# Designing a minibinder for a Providencia AraC effector-binding domain-containing protein

Target sequence: MFTYSIIELPERTVAGISVETDMQKAIVDCPALWQKFVPLFLSLQKKNKADLEVESFGVSRMLDENRFIYKAVVEVTDEMITDGLIKSVLPKTLYLQTTVPHLSKLTDAYQDIYGRWANEQKEYGLNYMEAALEVYPVNFCDKEYFTLLVPIIKK

Starting binder: MKMTKEQLFAANRVYPFLLSIAQKKKPDEETKKMLKEIQELLKSGENIEEFLEAVKKFQDYQKKK

A model of the two together, with the target as the first chain:
């Protein structure tokens, strides 16, 4: 059983790398992207003397019924040196937030959000125009939980 | 062939897109059956090729509708 909260997050600047992929290639392209991202993230922290205890994000947005853009990013400030990374803006967006305790529960969370939650409540609907976010805690390998942010919109 | 943890995460990212496509086209019983089969393949993580084939079948079916 998943617990949900509704949050509005402000416009945020992120920096990272992306890949355009599809439903067949994602199994290769997404792992490869993260392998490339890790050293760039460490370099960013070193250049900015940043605390290593920052979260990273997977950003997913459909382009059509097959293709999607996937990004591996971290939030950055205007003062940070982001050489080797591409800056982009996450717009001010309303999200449905839940904690997924383990990867094995991820499809159950998606089924509950898309199949039950979206149909039962009256005030909000799913916002297909904005990207969904997967927020990974520091030491994700040890913790295994992560936060899912699914964009929603007031009806 | 069994999926690695990283491959399984990537495969799980595909699933909400399949749900979105199904919802936009008003899922019939065959679509629901296909989504259940894909979910089972994701939960087992045991066969990359069966997963990719199941997704392809889903996509082909949705184009015909």
């Amino acid at each position: 059983m998943f617990t949900y909260s509704i949050i509005e997050l402000p416009e945020r600047t992120v920096a990272g790398i992306s890949v355009e992929t599809d439903m067949q290639k994602a199994i290769v392209d997404c792992p490869a992207l993260w392998q490339k991202f890790v050293p760039l993230f460490l370099s960013l922290q070193k250049k900015n003397k940043a605390d290593l205890e920052v979260e990273s994000f997977g950003v997913s947005r459909m382009l059509d019924e097959n293709r999607f853009i996937y990004k591996a990013v971290v939030e950055v400030t205007d003062e940070m040196i982001t050489d080797g990374l591409i800056k982009s803006v996450l717009p001010k967006t309303l999200y449905l937030q839940t904690t997924v305790p383990h990867l094995s529960k991820l499809t159950d969370a998606y089924q509950d959000i898309y199949g039950r939650w979206a149909n039962e409540q009256k005030e909000y609907g799913l916002n297909y125009m904005e990207a969904a976010l997967e927020v990974y805690p520091v030491n994700f390998c040890d913790k295994e939980y992560f936060t899912l942010l699914v964009p929603i919109i007031k009806k | 062939m069994k999926m690695t943890k990283e491959q399984l995460f990537a495969a799980n990212r595909v699933y909400p897109f399949l749900l979105s496509i199904a919802q936009k086209k008003k899922p019939d019983e065959e679509t629901k059956k296909m989504l259940k089969e894909i979910q089972e393949l994701l939960k087992s993580g045991e066969n990359i090729e069966e997963f990719l084939e199941a997704v392809k079948k889903f996509q082909d079916y949705q184009k015909k509708k």

All structures and binding effects here are computed by a model, not measured.

## Variant 1

Q: Binder Q39, in helix 2, packs against target T107 and hydrogen-bonds to it and to D108. What does Q39H do?

A: It is predicted to be harmless but no help. Histidine keeps the T107 packing and the D108 bond, which may be enough here. The starting binder remains the reference, the best design so far. Mutations carry forward only when a variant becomes the new reference.

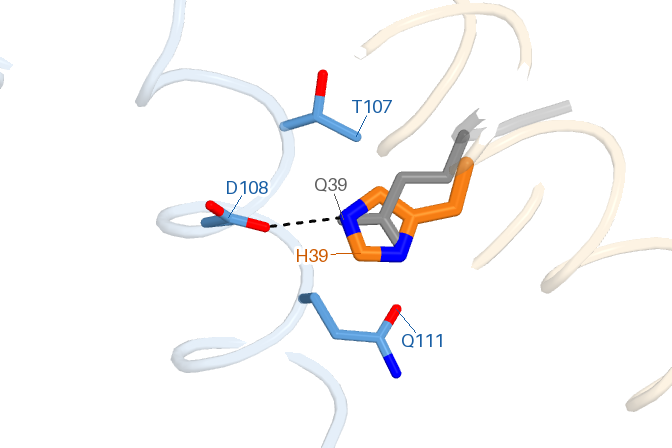
Q39H beside target T107, D108 and Q111, with the old side chain gray, the new one orange and target residues blue. Only one of the repeated predictions is pictured each time, with dashes for its possible hydrogen bonds; the discussion ignores those that don't recur across predictions.

## Variant 2

Q: In binder helix 1, Y15 contacts target T107 and Q111, L19 rests on target Y110 and Y114, and K25 forms a salt bridge with target E65. How do Y15T, L19V and K25N fare together?

A: The variant is predicted to bind far worse, and the model cannot place it reliably. Shorter side chains at 15 and 19 may leave the target helix poorly covered, though no single mutation can be blamed.

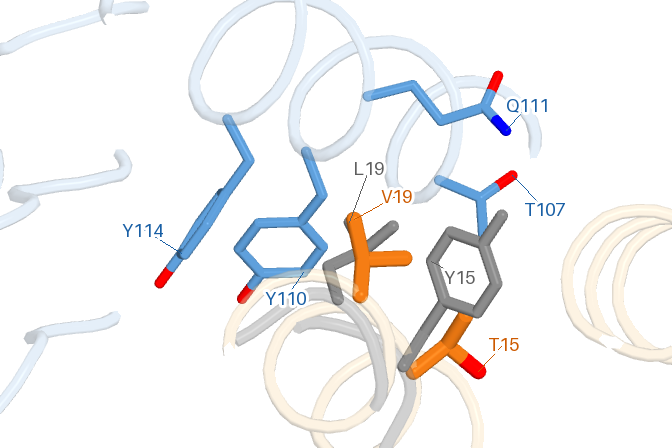
L19V and Y15T laid onto the reference pose, near target T107, Y110, Q111 and Y114.

## Variant 3

Q: Also in helix 1, E6 touches target P31, F17 lies against target M23, S60, M62 and F68, and S20 meets target Y128. What follows from E6Q, F17L and S20A?

A: They are predicted to impair binding greatly. Binder Q6 keeps P31, L17 loses S60, and A20 only grazes target Y114. Binder R13 also loses its hydrogen bond to target Y70. Several small losses may add up.

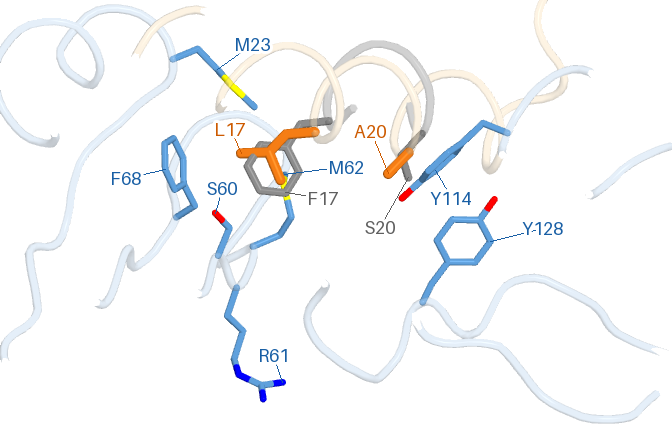
F17L and S20A among target M23, S60, R61, M62, F68, Y114 and Y128.

## Variant 4

Q: Binder Q7 packs against target I27, while binder Q23, farther along helix 1, brushes target Y114 and Y128. What about Q7V with Q23L?

A: By the model, this variant is much less likely to bind. No dependable pose emerges. Both mutations replace a polar amide with hydrocarbon, but the contacts do not reveal which matters.

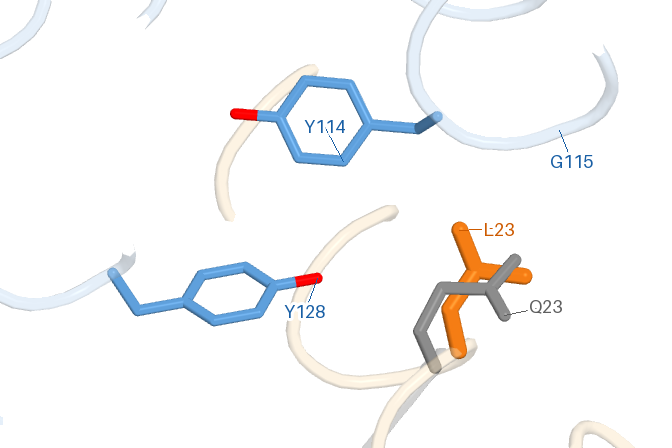
Q23L overlaid on the reference pose, with target Y114, G115 and Y128.

## Variant 5

Q: Binder K25, in helix 1, pairs with E65 in a target loop. What happens with K25L?

A: The mutation is predicted to be harmless, and the reference stands. Leucine finds no lasting target contact, so the lost salt bridge probably contributes little.

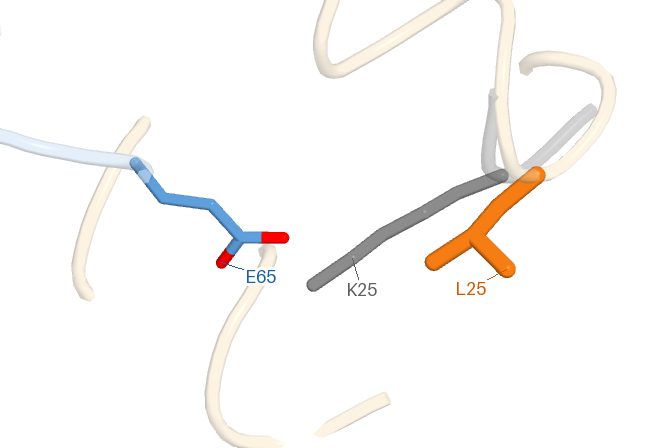
K25L and target E65.

## Variant 6

Q: Binder L52, in helix 3, packs against target Q24 and forms a backbone hydrogen bond with it. How does L52E compare?

A: It is inferior by the score. Glutamate only skims target Q24 and I27, and the hydrogen bond disappears. A charged group probably sits against this patch less well than leucine does.

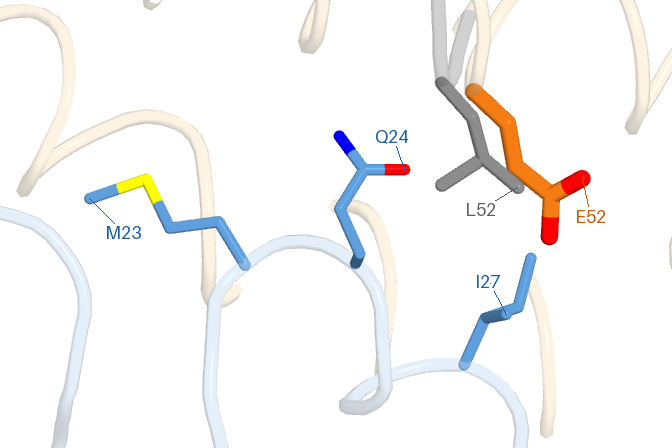
L52E near target M23, Q24 and I27.

## Variant 7

Q: In helix 1, L8 touches target L103, and Y15 packs against target T107 and Q111, hydrogen-bonding to the latter. What do L8M and Y15L do?

A: The pair is predicted to be very harmful, leaving the binder's position uncertain. Both variants that replace Y15 fare badly, which suggests its broad ring matters, but neither changes it alone.

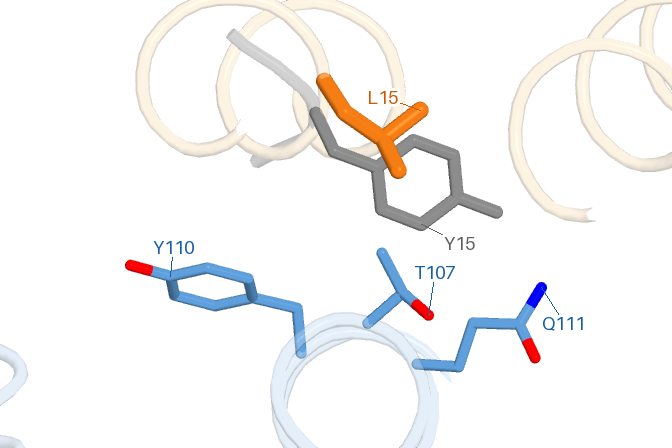
Y15L laid onto the reference pose, beside target T107, Y110 and Q111.

## Variant 8

Q: Helix 1 residues V14 and S20 touch target M23 and Y128, respectively. What is the effect of V14S with S20L?

A: The variant is predicted to bind worse. Binder S14 still meets M23 and L20 adds target Y114, but binder Y15 loses target Q111. That loss, or serine's poorer hydrophobic packing, may outweigh the added contact.

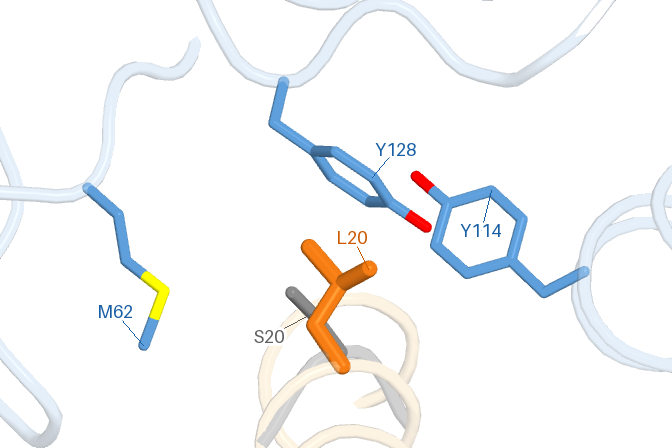
S20L with target M62, Y114 and Y128.

## Variant 9

Q: Binder N12, in helix 1, lies against target L103 and L106. How does N12V fare?

A: It is predicted to impair binding severely, and no reliable pose is found. Although the neighbors are hydrophobic, valine branches next to the backbone and may fit this helical site poorly.

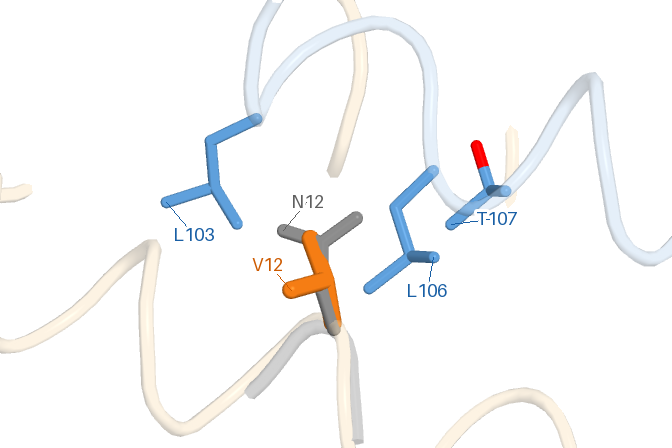
N12V near target L103, L106 and T107.

## Variant 10

Q: What if the same N12, against target L103 and L106, is changed by N12L?

A: This variant is also far inferior by the score, with no trustworthy placement. Leucine suits helices, so helix preference cannot explain both results. The shape of these branched side chains may be the problem.

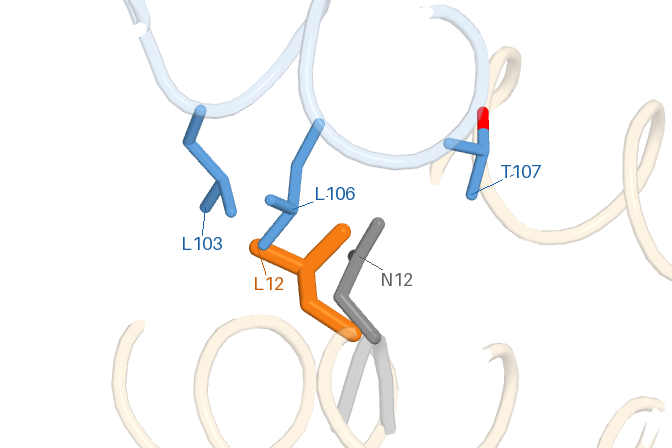
N12L overlaid on the reference pose, with target L103, L106 and T107.

## Variant 11

Q: Binder K5, early in helix 1, makes only glancing contact with target L103 and E144. What does K5R do?

A: It is predicted to improve binding and becomes the reference. Arginine packs against target F140. Its flat, charged guanidinium group suits aromatic rings, which plausibly explains the gain.

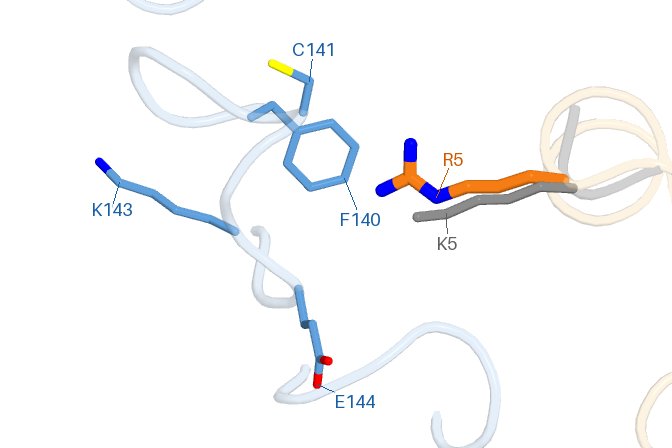
K5R beside target F140, C141, K143 and E144.

## Variant 12

Q: In the new reference, binder N12 still touches target L103 and L106. What comes of N12A?

A: Predicted binding is about unchanged, so N12 stays. Alanine keeps the L106 contact. The amide therefore seems dispensable, and valine and leucine probably suffer from what they add.

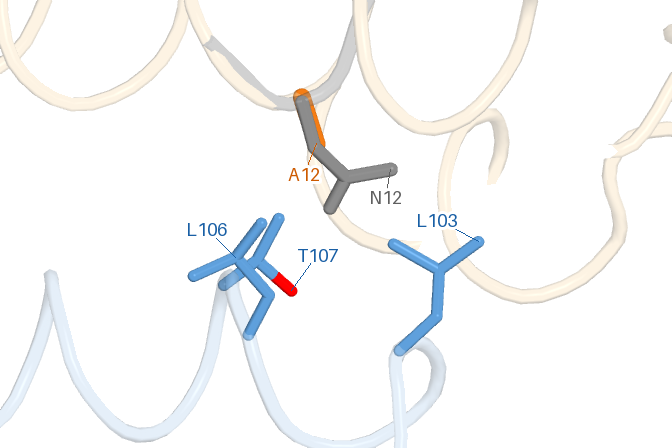
N12A with target L103, L106 and T107.

## Variant 13

Q: Binder S20 touches target Y128, binder Q23 hydrogen-bonds to Y128 and the target Y114 backbone, and binder Q39 bonds to target T107, D108 and Q111. How do S20K, Q23R and Q39K fare?

A: The variant is predicted to bind better and is the new reference. K20 packs against both tyrosines, R23 adds target L126 and a hydrogen bond to target N119, and K39 forms a salt bridge with D108. Binder N12 also gains hydrogen bonds to T107. Long side chains with charged tips can both pack and bond, which may explain the shared gain.

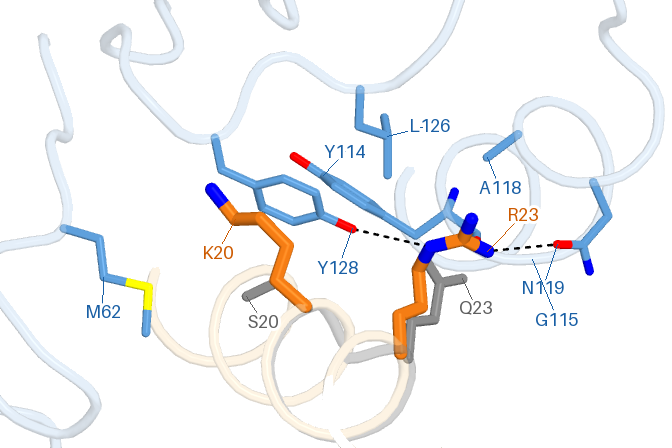
Q23R and S20K among target M62, Y114, G115, A118, N119, L126 and Y128.

## Variant 14

Q: Binder E6, in helix 1, packs against P31 on a target helix. What does E6L do?

A: It is predicted to be harmful. Leucine still touches P31, but binder F9 loses target L106 and binder N12 loses its bonds to target T107. The helix may sit a little differently, though the contacts do not show why.

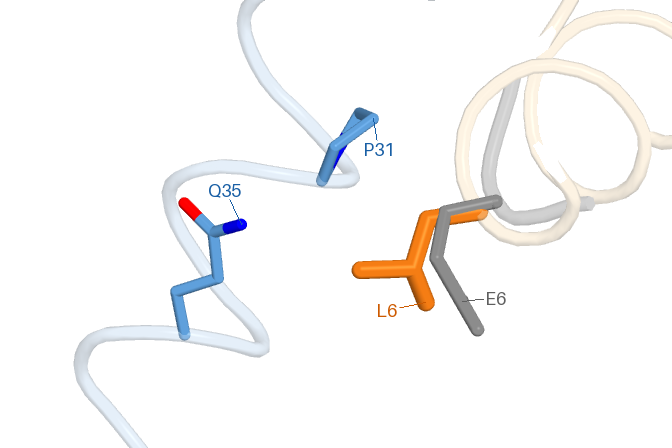
E6L near target P31 and Q35.

## Variant 15

Q: Binder F9, in helix 1, is surrounded by target L103, L106, Y136, F140 and F146. What is the effect of F9Y?

A: By the model, the variant is far less likely to bind. Tyrosine loses L106 and Y136. This hydrophobic pocket probably lacks room or a bonding partner for the added hydroxyl.

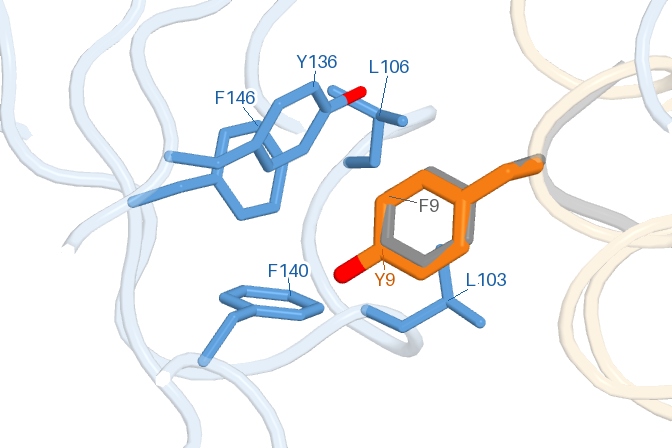
F9Y among target L103, L106, Y136, F140 and F146.

## Variant 16

Q: Binder N12 now touches target L106 and bonds to T107, while binder K20 rests on target Y114 and Y128. What do N12F and K20G do?

A: Together they are predicted to impair binding. F12 packs against target L103, L106 and T107 without the hydrogen bonds, and G20 hardly reaches the tyrosines. Glycine's lost packing and helix-loosening tendency may contribute. Since F12 can be placed, size alone seems not to explain the results at 12.

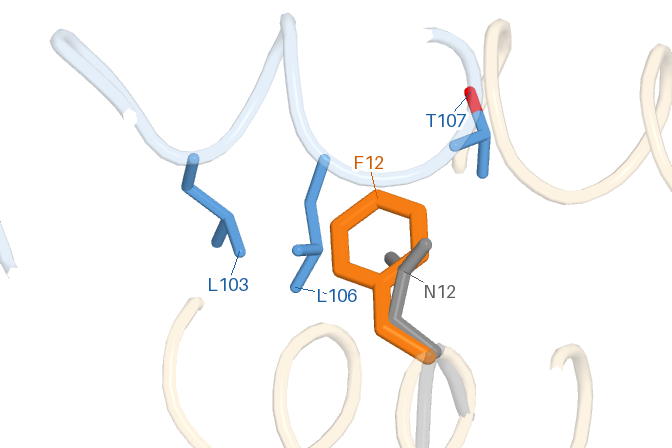
N12F beside target L103, L106 and T107.

## Variant 17

Q: A10 in helix 1 touches target P31, and L52 in helix 3 contacts target Q24 and I27. How do A10N and L52V fare?

A: The variant is predicted to bind much worse, and its pose is unresolved. Asparagine may crowd a spot suited to alanine, or valine may fall short of leucine's reach.

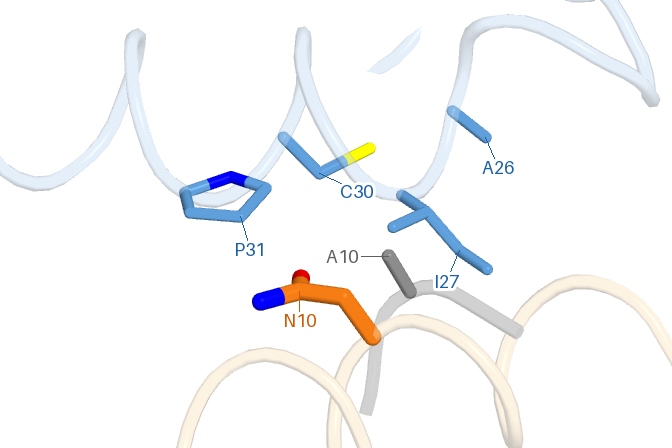
A10N with target A26, I27, C30 and P31.

## Variant 18

Q: Binder R13, in helix 1, hydrogen-bonds to target Y70 and Y136 and forms a salt bridge with target E134. Binder L52 lies against target Q24 and I27. What about R13I with L52K?

A: The pair is predicted to be very harmful. I13 packs against target F68, Y70 and E134 but cannot make arginine's polar bonds. K52 keeps its backbone bond to Q24 yet loses its packing. Both losses are plausible causes.

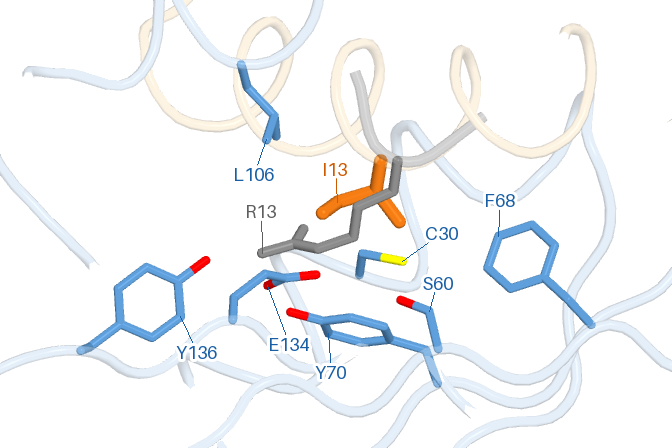
R13I among target C30, S60, F68, Y70, L106, E134 and Y136.

## Variant 19

Q: Midway along helix 1, P16 touches target Y110 and Y114, and F17 meets target M23, S60, M62 and F68. What do P16A and F17N do?

A: The variant is superior by the score and becomes the reference. A16 keeps only Y110, and N17 keeps M23 and M62. Meanwhile, binder R5, N12 and K20 gain target L103, Y110 and M62, respectively. Replacing proline restores a backbone hydrogen-bond donor and may let the helix settle better, but neither mutation is tested alone.

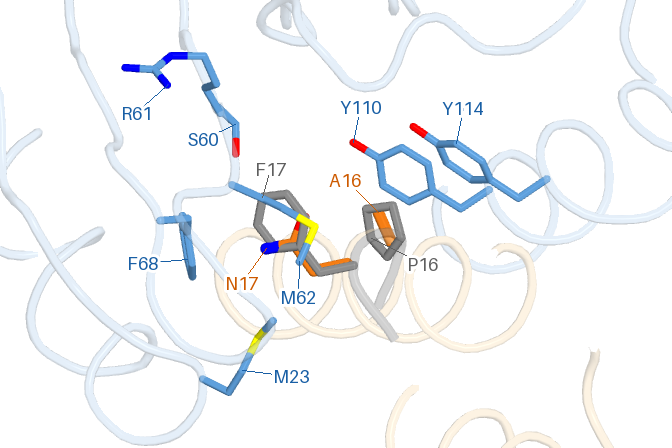
F17N and P16A with target M23, S60, R61, M62, F68, Y110 and Y114.

## The best design

Variant 19 is the best overall, carrying K5R, P16A, F17N, S20K, Q23R and Q39K. It is predicted to bind far better than the starting binder, with a confidently modelled interface.

Its sequence: MKMTREQLFAANRVYANLLKIARKKKPDEETKKMLKEIKELLKSGENIEEFLEAVKKFQDYQKKK

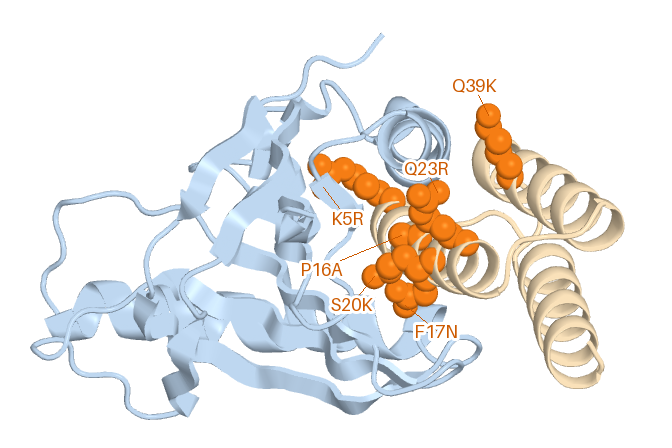
The final complex, with the target pale blue, the binder pale orange and side chains that differ from the start as orange spheres.

## What this target wants

The predictions favor an interface carried by binder helix 1. The clearest preferences are phenylalanine at 9, in the pocket formed by target L103, L106, Y136, F140 and F146, and arginine at 5, against target F140. Combined mutations also support keeping R13 for target Y70, E134 and Y136, and Y15 and L19 along the target helix bearing T107, Y110 and Y114.

Long, positive side chains at binder 20, 23 and 39 are favored as a group, reaching target Y114 and Y128, N119, and D108, respectively. A16 and N17 are favored as a pair. Position 12 accepts asparagine or alanine, and leucine at 52 suits target Q24 and I27. The salt bridge from binder K25 appears optional.

The predictions argue against tyrosine at 9, valine or leucine at 12, leucine at 6 and glutamate at 52. A hydrophobic neighbor on the target does not by itself call for a more hydrophobic binder residue.